Biochemist: The target is the sulfurtransferase TusA from Alphaproteobacteria: MQGKQDAVNGVARVTENTLDLMGLKCPLPVLKTKKALSRLNAGAELTVQTTDPMAEIDIPHFCQEQGHTLVNKEKTETGHSFVIRKG

The starting antibody Fv, numbered sequentially along each chain, is: VH: QVQLVQSGAEVKKPGSSVKVSCKASGGTFSNVIISWVRQAPGQGLEYLGYIVPTYGITNYNEKFKGRVTITADKSTSTAYMELSSLRSEDTAVYYCARSNYFYYLTDDDEEVWGQGTMVTVSS VL: DVVMTQSPLSLPVTLGQPASISCRSSQSLDEEFLHLLLNWFQQRPGQSPRRLIYKASNRASGVPDRFSGSGSGTDFTLKISRVEAEDVGVYYCMQSLHLPPTFGQGTKLEIK

A model of the two together, with the target as the first chain:
Amino acid sequence: MQGKQDAVNGVARVTENTLDLMGLKCPLPVLKTKKALSRLNAGAELTVQTTDPMAEIDIPHFCQEQGHTLVNKEKTETGHSFVIRKG
Amino acid sequence: QVQLVQSGAEVKKPGSSVKVSCKASGGTFSNVIISWVRQAPGQGLEYLGYIVPTYGITNYNEKFKGRVTITADKSTSTAYMELSSLRSEDTAVYYCARSNYFYYLTDDDEEVWGQGTMVTVSS
Amino acid sequence: DVVMTQSPLSLPVTLGQPASISCRSSQSLDEEFLHLLLNWFQQRPGQSPRRLIYKASNRASGVPDRFSGSGSGTDFTLKISRVEAEDVGVYYCMQSLHLPPTFGQGTKLEIK
Repeated sequence: MQGKQDAVNGVARVTENTLDLMGLKCPLPVLKTKKALSRLNAGAELTVQTTDPMAEIDIPHFCQEQGHTLVNKEKTETGHSFVIRKG
Repeated sequence: QVQLVQSGAEVKKPGSSVKVSCKASGGTFSNVIISWVRQAPGQGLEYLGYIVPTYGITNYNEKFKGRVTITADKSTSTAYMELSSLRSEDTAVYYCARSNYFYYLTDDDEEVWGQGTMVTVSS
Repeated sequence: DVVMTQSPLSLPVTLGQPASISCRSSQSLDEEFLHLLLNWFQQRPGQSPRRLIYKASNRASGVPDRFSGSGSGTDFTLKISRVEAEDVGVYYCMQSLHLPPTFGQGTKLEIK
């Protein structure tokens, strides 16, 4: 019913569709975001957490290029949190 | 057609600093990455770091921690690499290279290299 | 750092014959990302490097079709179907997926 699920063995966790990319640097945050979205149906939302300053540029650009909606961008204590709706 | 023109050769003493310039002609610094790579005589290529001039974002190879500084002046379309506390091992040709900063998300393959700047560190 | 290991380091080739250069990375470059940030560069004597191949198999603009790249994971290959005199130089692979970007040691191609 809800879009939550937990991945066995910790490979990917879709609890509230959250992707933790803190500590990763360009180009990894945007590439892992792309991979996570490829596994979701259109209309699903993905929350992505980052610390790399490049992610603030890469993720919005990726969303525009691939037809996803950047629903929200919030500054956090160590970086940013993005909410992306798959188009 | 964009060209990158670098400053001329330099001879430096150990302990000093060098600042190499890289000027783009026929293009701008919008939406690009400027990378710096060096090549010691008879050796391979080694990455120093990059700048994204539009946003001032830099990243440095930790091997050069604290010794390399990369800057850019968008108004003159010129990037700079400064290497401090020079050692004889820093003798190399230093190259700048320009690419589209979204190259890892697109099939844009445009990449241009400067002609190189020889820096010789000797007593 | 990701170590890139090229083989051979010296490659004498008869004009008109094929050439093949191997590059192995210490970490996978392609797994689940669908982006192979593996590049091949050519450096002719006395010149700056020139990118030949990007994303493991895409030829850069203006690069002759006798150059091709292939591979995935940790094993990558550059092939020249028929070597020409202008192909003399040093060839480098480079990965740009994991910072810092790193190059192989280079393969010197010569006409014998």

Structural biologist: Every structure here, and every gain, loss or lack of change, is computed rather than measured.

Biochemist: What do heavy Y55M, F102N and L105M do in the first trial?

Structural biologist: They are predicted to impair binding. Originally, heavy Y55 in CDR-H2 rests on target I57, while in CDR-H3, F102 meets target I57 and H61, and L105 meets target V30 and F62. Removing two aromatic rings may weaken this largely hydrophobic packing, but the variant has no reliable pose to confirm that.

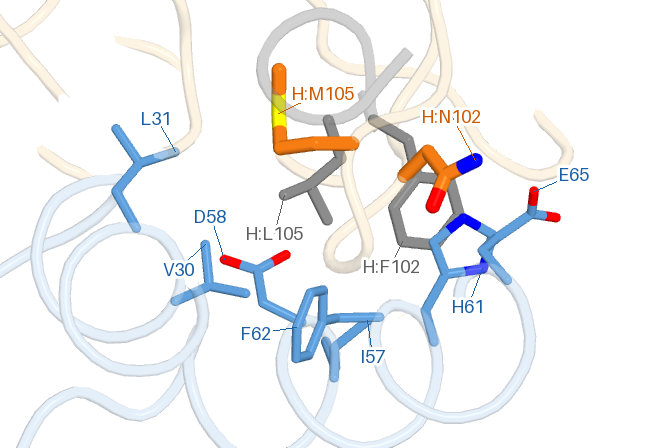
Heavy L105M and F102N laid onto the parent's pose near target V30, I57, H61 and F62, with old side chains gray, new ones orange and target residues blue. Each close-up shows one of several predicted models, with close polar atoms joined by dashes; the discussion ignores those that don't recur across predictions.

Biochemist: What about heavy Y101Q with light L37F and H98F?

Structural biologist: Predicted affinity is higher, so this becomes the parent sequence. Light F37 in CDR-L1 keeps target P27 and adds L31, and light D30 gains a salt bridge to target K32. However, heavy Q101 in CDR-H3 only grazes target M54 and I57, where tyrosine packed, and light F98 in CDR-L3 makes no stable contact. No single substitution can take the credit.

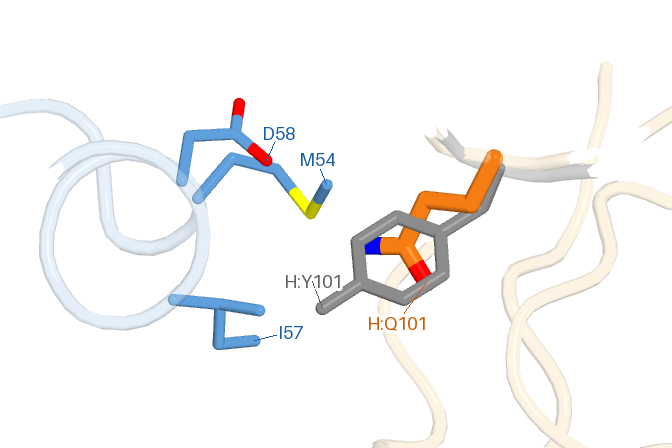
Heavy Y101Q beside target M54, I57 and D58.

Biochemist: And heavy Q101D with light F33Y?

Structural biologist: That pair is predicted to be harmful. Light Y33 in CDR-L1 extends its contacts from target L31 to K32 and K35, but heavy D101 loses glutamine's faint contacts, and heavy V52 comes off target M54. Aspartate may be repelled by target D58, though this trial cannot separate the two changes.

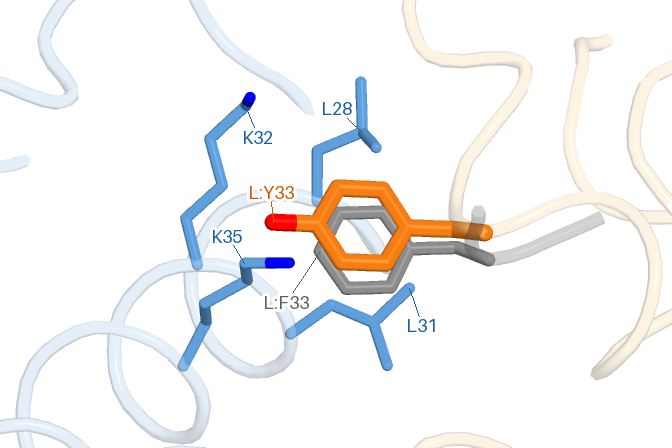
Light F33Y beside target L28, L31, K32 and K35.

Biochemist: How does heavy Q101V fare with light E32Q?

Structural biologist: Predicted affinity is lower. Light E32 in CDR-L1 forms a salt bridge with target K35, which neutral glutamine merely brushes. Heavy V101 retains only a glancing contact with target M54. The lost charge pair is a plausible cause, although valine may contribute.

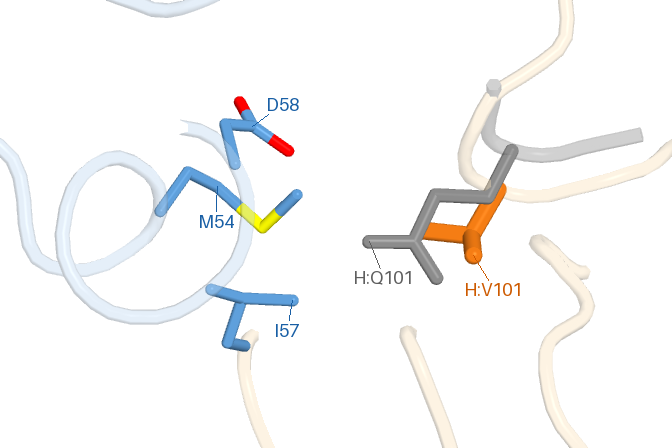
Heavy Q101V near target M54, I57 and D58.

Biochemist: What happens with light D30R, F33P and L97S?

Structural biologist: They are predicted to impair binding severely. In the parent, light D30 pairs with target K32, light F33 lies against target L31, and light L97 in CDR-L3 covers target P27 and L28. The variant cannot be placed reliably, but charge reversal, a constrained backbone and lost hydrophobic surface could all matter.

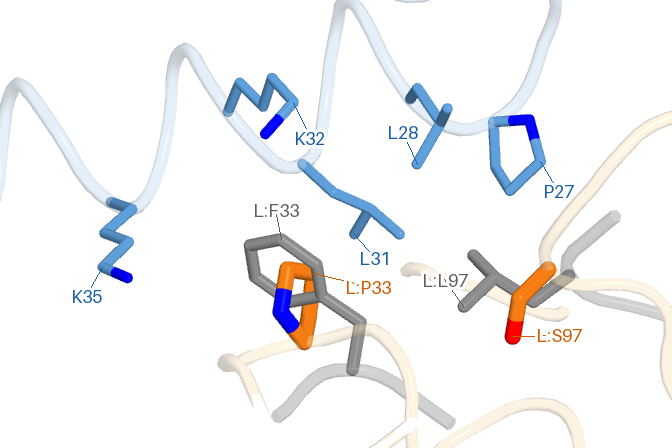
Light F33P and L97S with target P27, L28, L31, K32 and K35.

Biochemist: And light D30G alone?

Structural biologist: It is predicted to be harmful. Glycine gives up both the salt bridge to target K32 and the packing against target L28. Those losses probably explain the result, and CDR-L1 may also become more flexible.

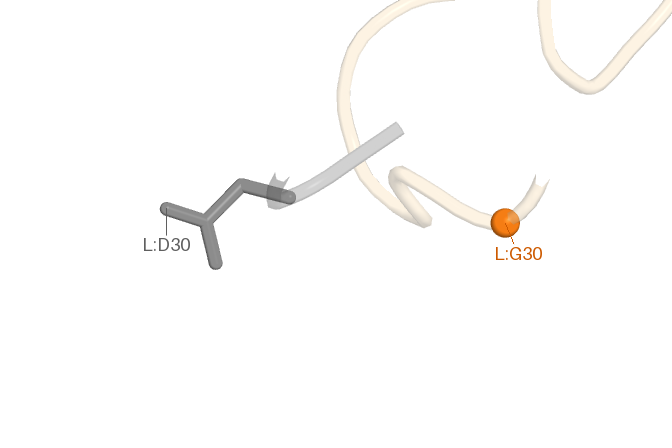
Light D30G, with the old binder laid onto the new pose and no target residue close enough to draw.

Biochemist: What comes of heavy V52I and Y104K with light L97W?

Structural biologist: Predicted affinity is far lower. Heavy Y104 in CDR-H3 normally sits against target P27 and V30 and hydrogen-bonds to target D58, a combination lysine would struggle to reproduce. The larger residues at heavy 52 and light 97 might crowd target M54 and L28, respectively. Without a dependable pose, these remain inferences.

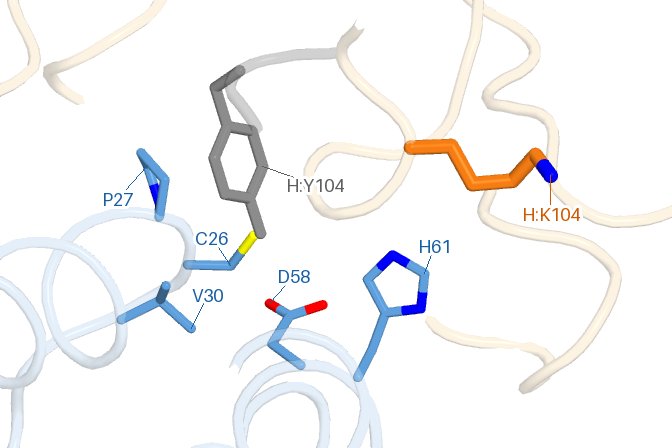
Heavy Y104K laid onto the parent's pose near target C26, P27, V30 and D58.

Biochemist: What does light F33Y do by itself?

Structural biologist: It is predicted to be harmless, with no clear gain, so phenylalanine stays. Either ring contacts target L31, although light E32 loses its packing against target K35. This suggests that heavy Q101D is the liability in the earlier pair.

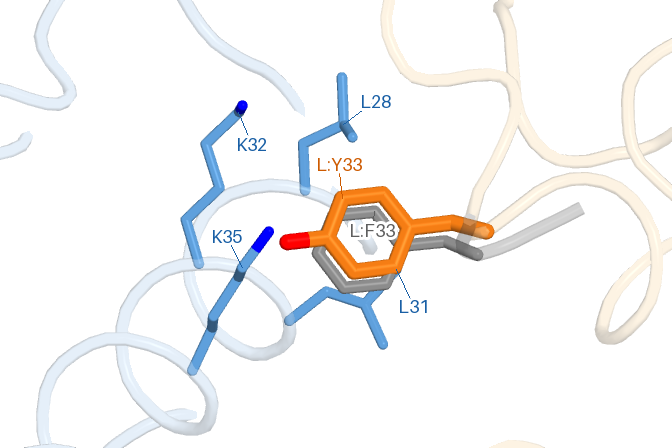
Light F33Y near target L28, L31, K32 and K35.

Biochemist: How about heavy Y55T with light D30Q and E32Q?

Structural biologist: Together they are predicted to impair binding. Heavy T55 still reaches target I57, but neither glutamine holds a steady contact, so the salt bridges to target K32 and K35 disappear. That again suggests a need for acidic partners, without clearing the threonine.

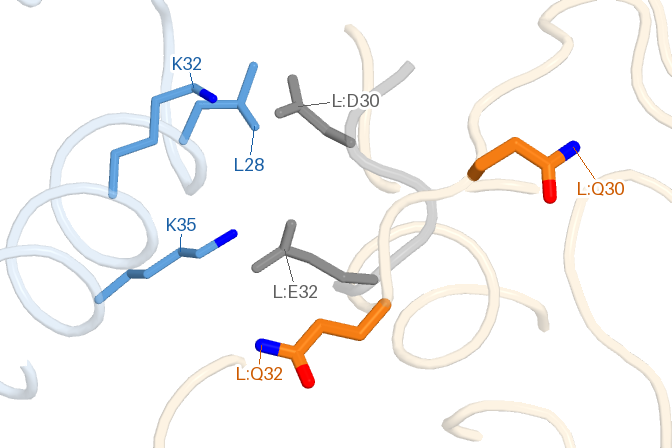
Light E32Q and D30Q with target L28, K32 and K35.

Biochemist: And light L99S?

Structural biologist: This substitution is predicted to be helpful and joins the parent sequence. In CDR-L3, serine contacts target K25 as leucine did, and heavy Y104 regains packing against target D58. A small polar residue may suit the lysine's surroundings better, though the contacts leave the reason uncertain.

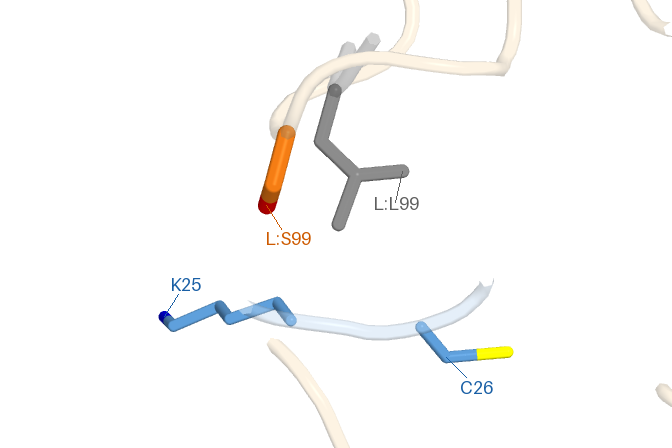
Light L99S beside target K25 and C26.

Biochemist: What if light F98H restores the histidine?

Structural biologist: Predicted affinity is essentially unchanged, and F98 stays. Both rings only skim target L28, which may explain the tolerance. Light F33 picks up target K35 without evident benefit.

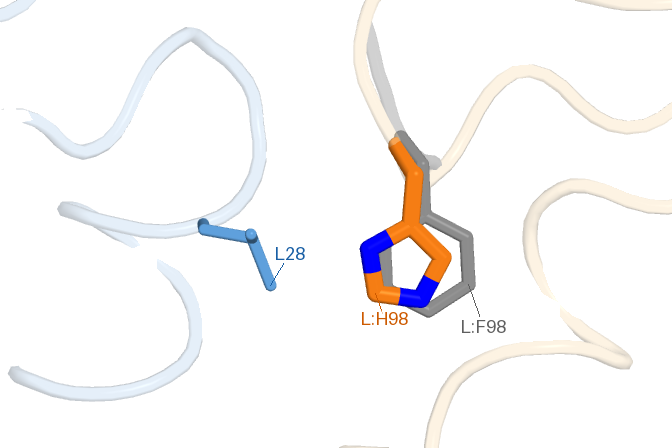
Light F98H beside target L28.

Biochemist: And light F98H together with S99L?

Structural biologist: The combination is predicted to be harmful. Light L99 still meets target K25, but packing is lost between heavy Y104 and target D58, and between light E32 and target K35. Since F98H alone is neutral, the returning leucine is the likely cause.

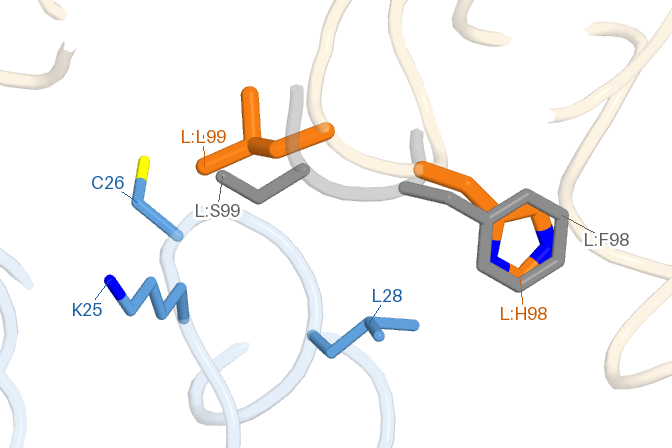
Light S99L and F98H near target K25, C26 and L28.

Biochemist: What is the effect of heavy Y50D?

Structural biologist: Predicted affinity is lower. This CDR-H2 tyrosine only lightly touches target C26 and M54, and aspartate makes no lasting contact. Such faint contacts explain little, so perhaps the ring supports neighboring loops, or a charge is poorly accommodated here.

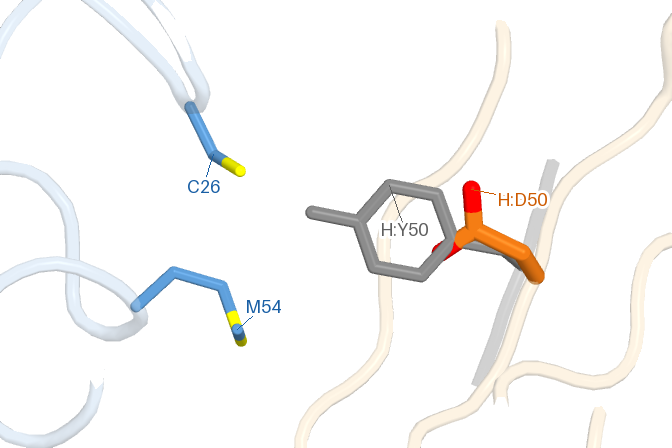
Heavy Y50D near target C26 and M54.

Biochemist: How does heavy Q101L do with light F37L?

Structural biologist: The pair is predicted to improve binding and is carried into the parent sequence. Heavy L101 grazes target M54 and I57, a nonpolar patch that may suit leucine, and heavy I57 gains contact with target I57. Light L37 keeps target P27 but releases L31. Light D30 and E32 lose their salt bridges while light E31 gains one to target K32. With so much shifting, neither substitution can be singled out.

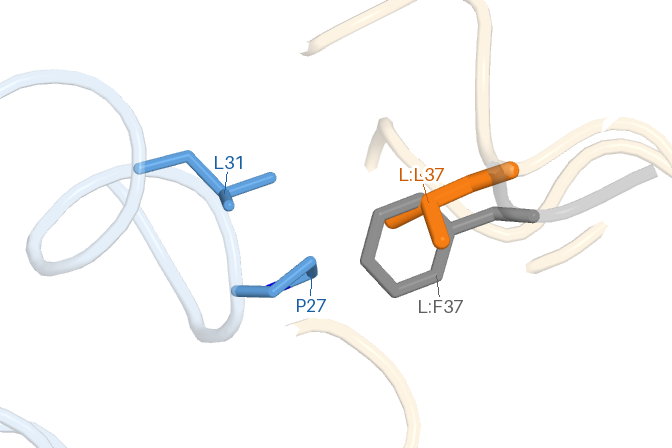
Light F37L beside target P27 and L31.

Biochemist: What about heavy I57G and L105I?

Structural biologist: They are predicted to be very harmful. Glycine in CDR-H2 removes the packing against target P53, M54 and I57, whereas heavy I105 keeps target V30 and F62 and adds E65. Heavy Y104 also loses packing against target D58, and the salt bridges shift back to light D30 and E32. The missing isoleucine seems the likelier cause, though it is not tested alone.

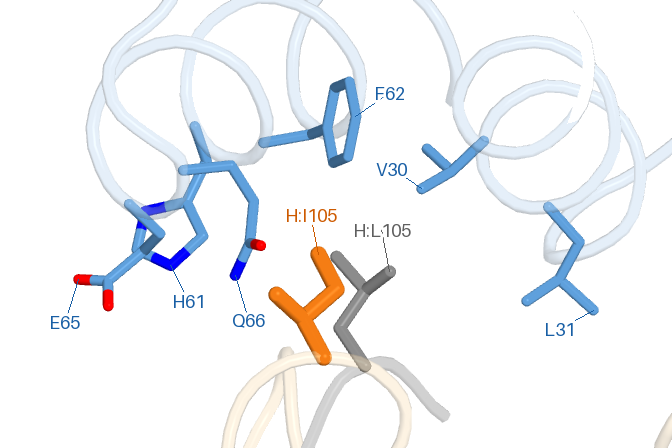
Heavy L105I near target V30, F62 and E65.

Biochemist: Which design ranks highest overall?

Structural biologist: The one carrying heavy Y101L with light H98F and L99S, relative to the start. Its predicted affinity is far higher, and its interface is confidently modelled: VH: QVQLVQSGAEVKKPGSSVKVSCKASGGTFSNVIISWVRQAPGQGLEYLGYIVPTYGITNYNEKFKGRVTITADKSTSTAYMELSSLRSEDTAVYYCARSNLFYYLTDDDEEVWGQGTMVTVSS VL: DVVMTQSPLSLPVTLGQPASISCRSSQSLDEEFLHLLLNWFQQRPGQSPRRLIYKASNRASGVPDRFSGSGSGTDFTLKISRVEAEDVGVYYCMQSLFSPPTFGQGTKLEIK

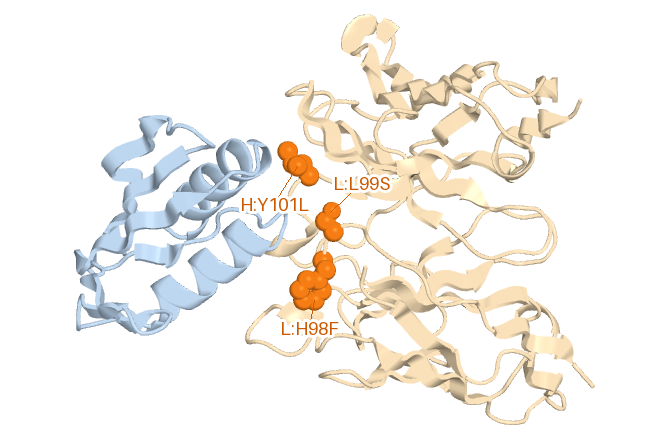
The whole final complex, with the target pale blue, the binder pale orange and side chains that differ from the start as orange spheres.

Biochemist: So what does this target want from a binder?

Structural biologist: The predictions favor hydrophobic packing flanked by acidic residues. Heavy Y50, V52, Y55 and I57 cover target P53, M54 and I57. Aromatic heavy F102 reaches target I57 and H61, aliphatic heavy L105 meets target V30 and F62, and heavy Y104 combines ring packing with a hydrogen bond to target D58. Light L37 and L97 supply nonpolar contacts to target P27 and L28, while acidic residues at light 30 to 32 offer partners for target K32 and K35.

They also favor serine over leucine at light 99, accommodate leucine at heavy 101, and tolerate tyrosine at light 33 or histidine at light 98. They argue against aspartate at heavy 50 and probably 101, neutralizing the CDR-L1 acids, and stripping side chains from the hydrophobic contacts, though much of that evidence comes from combined substitutions.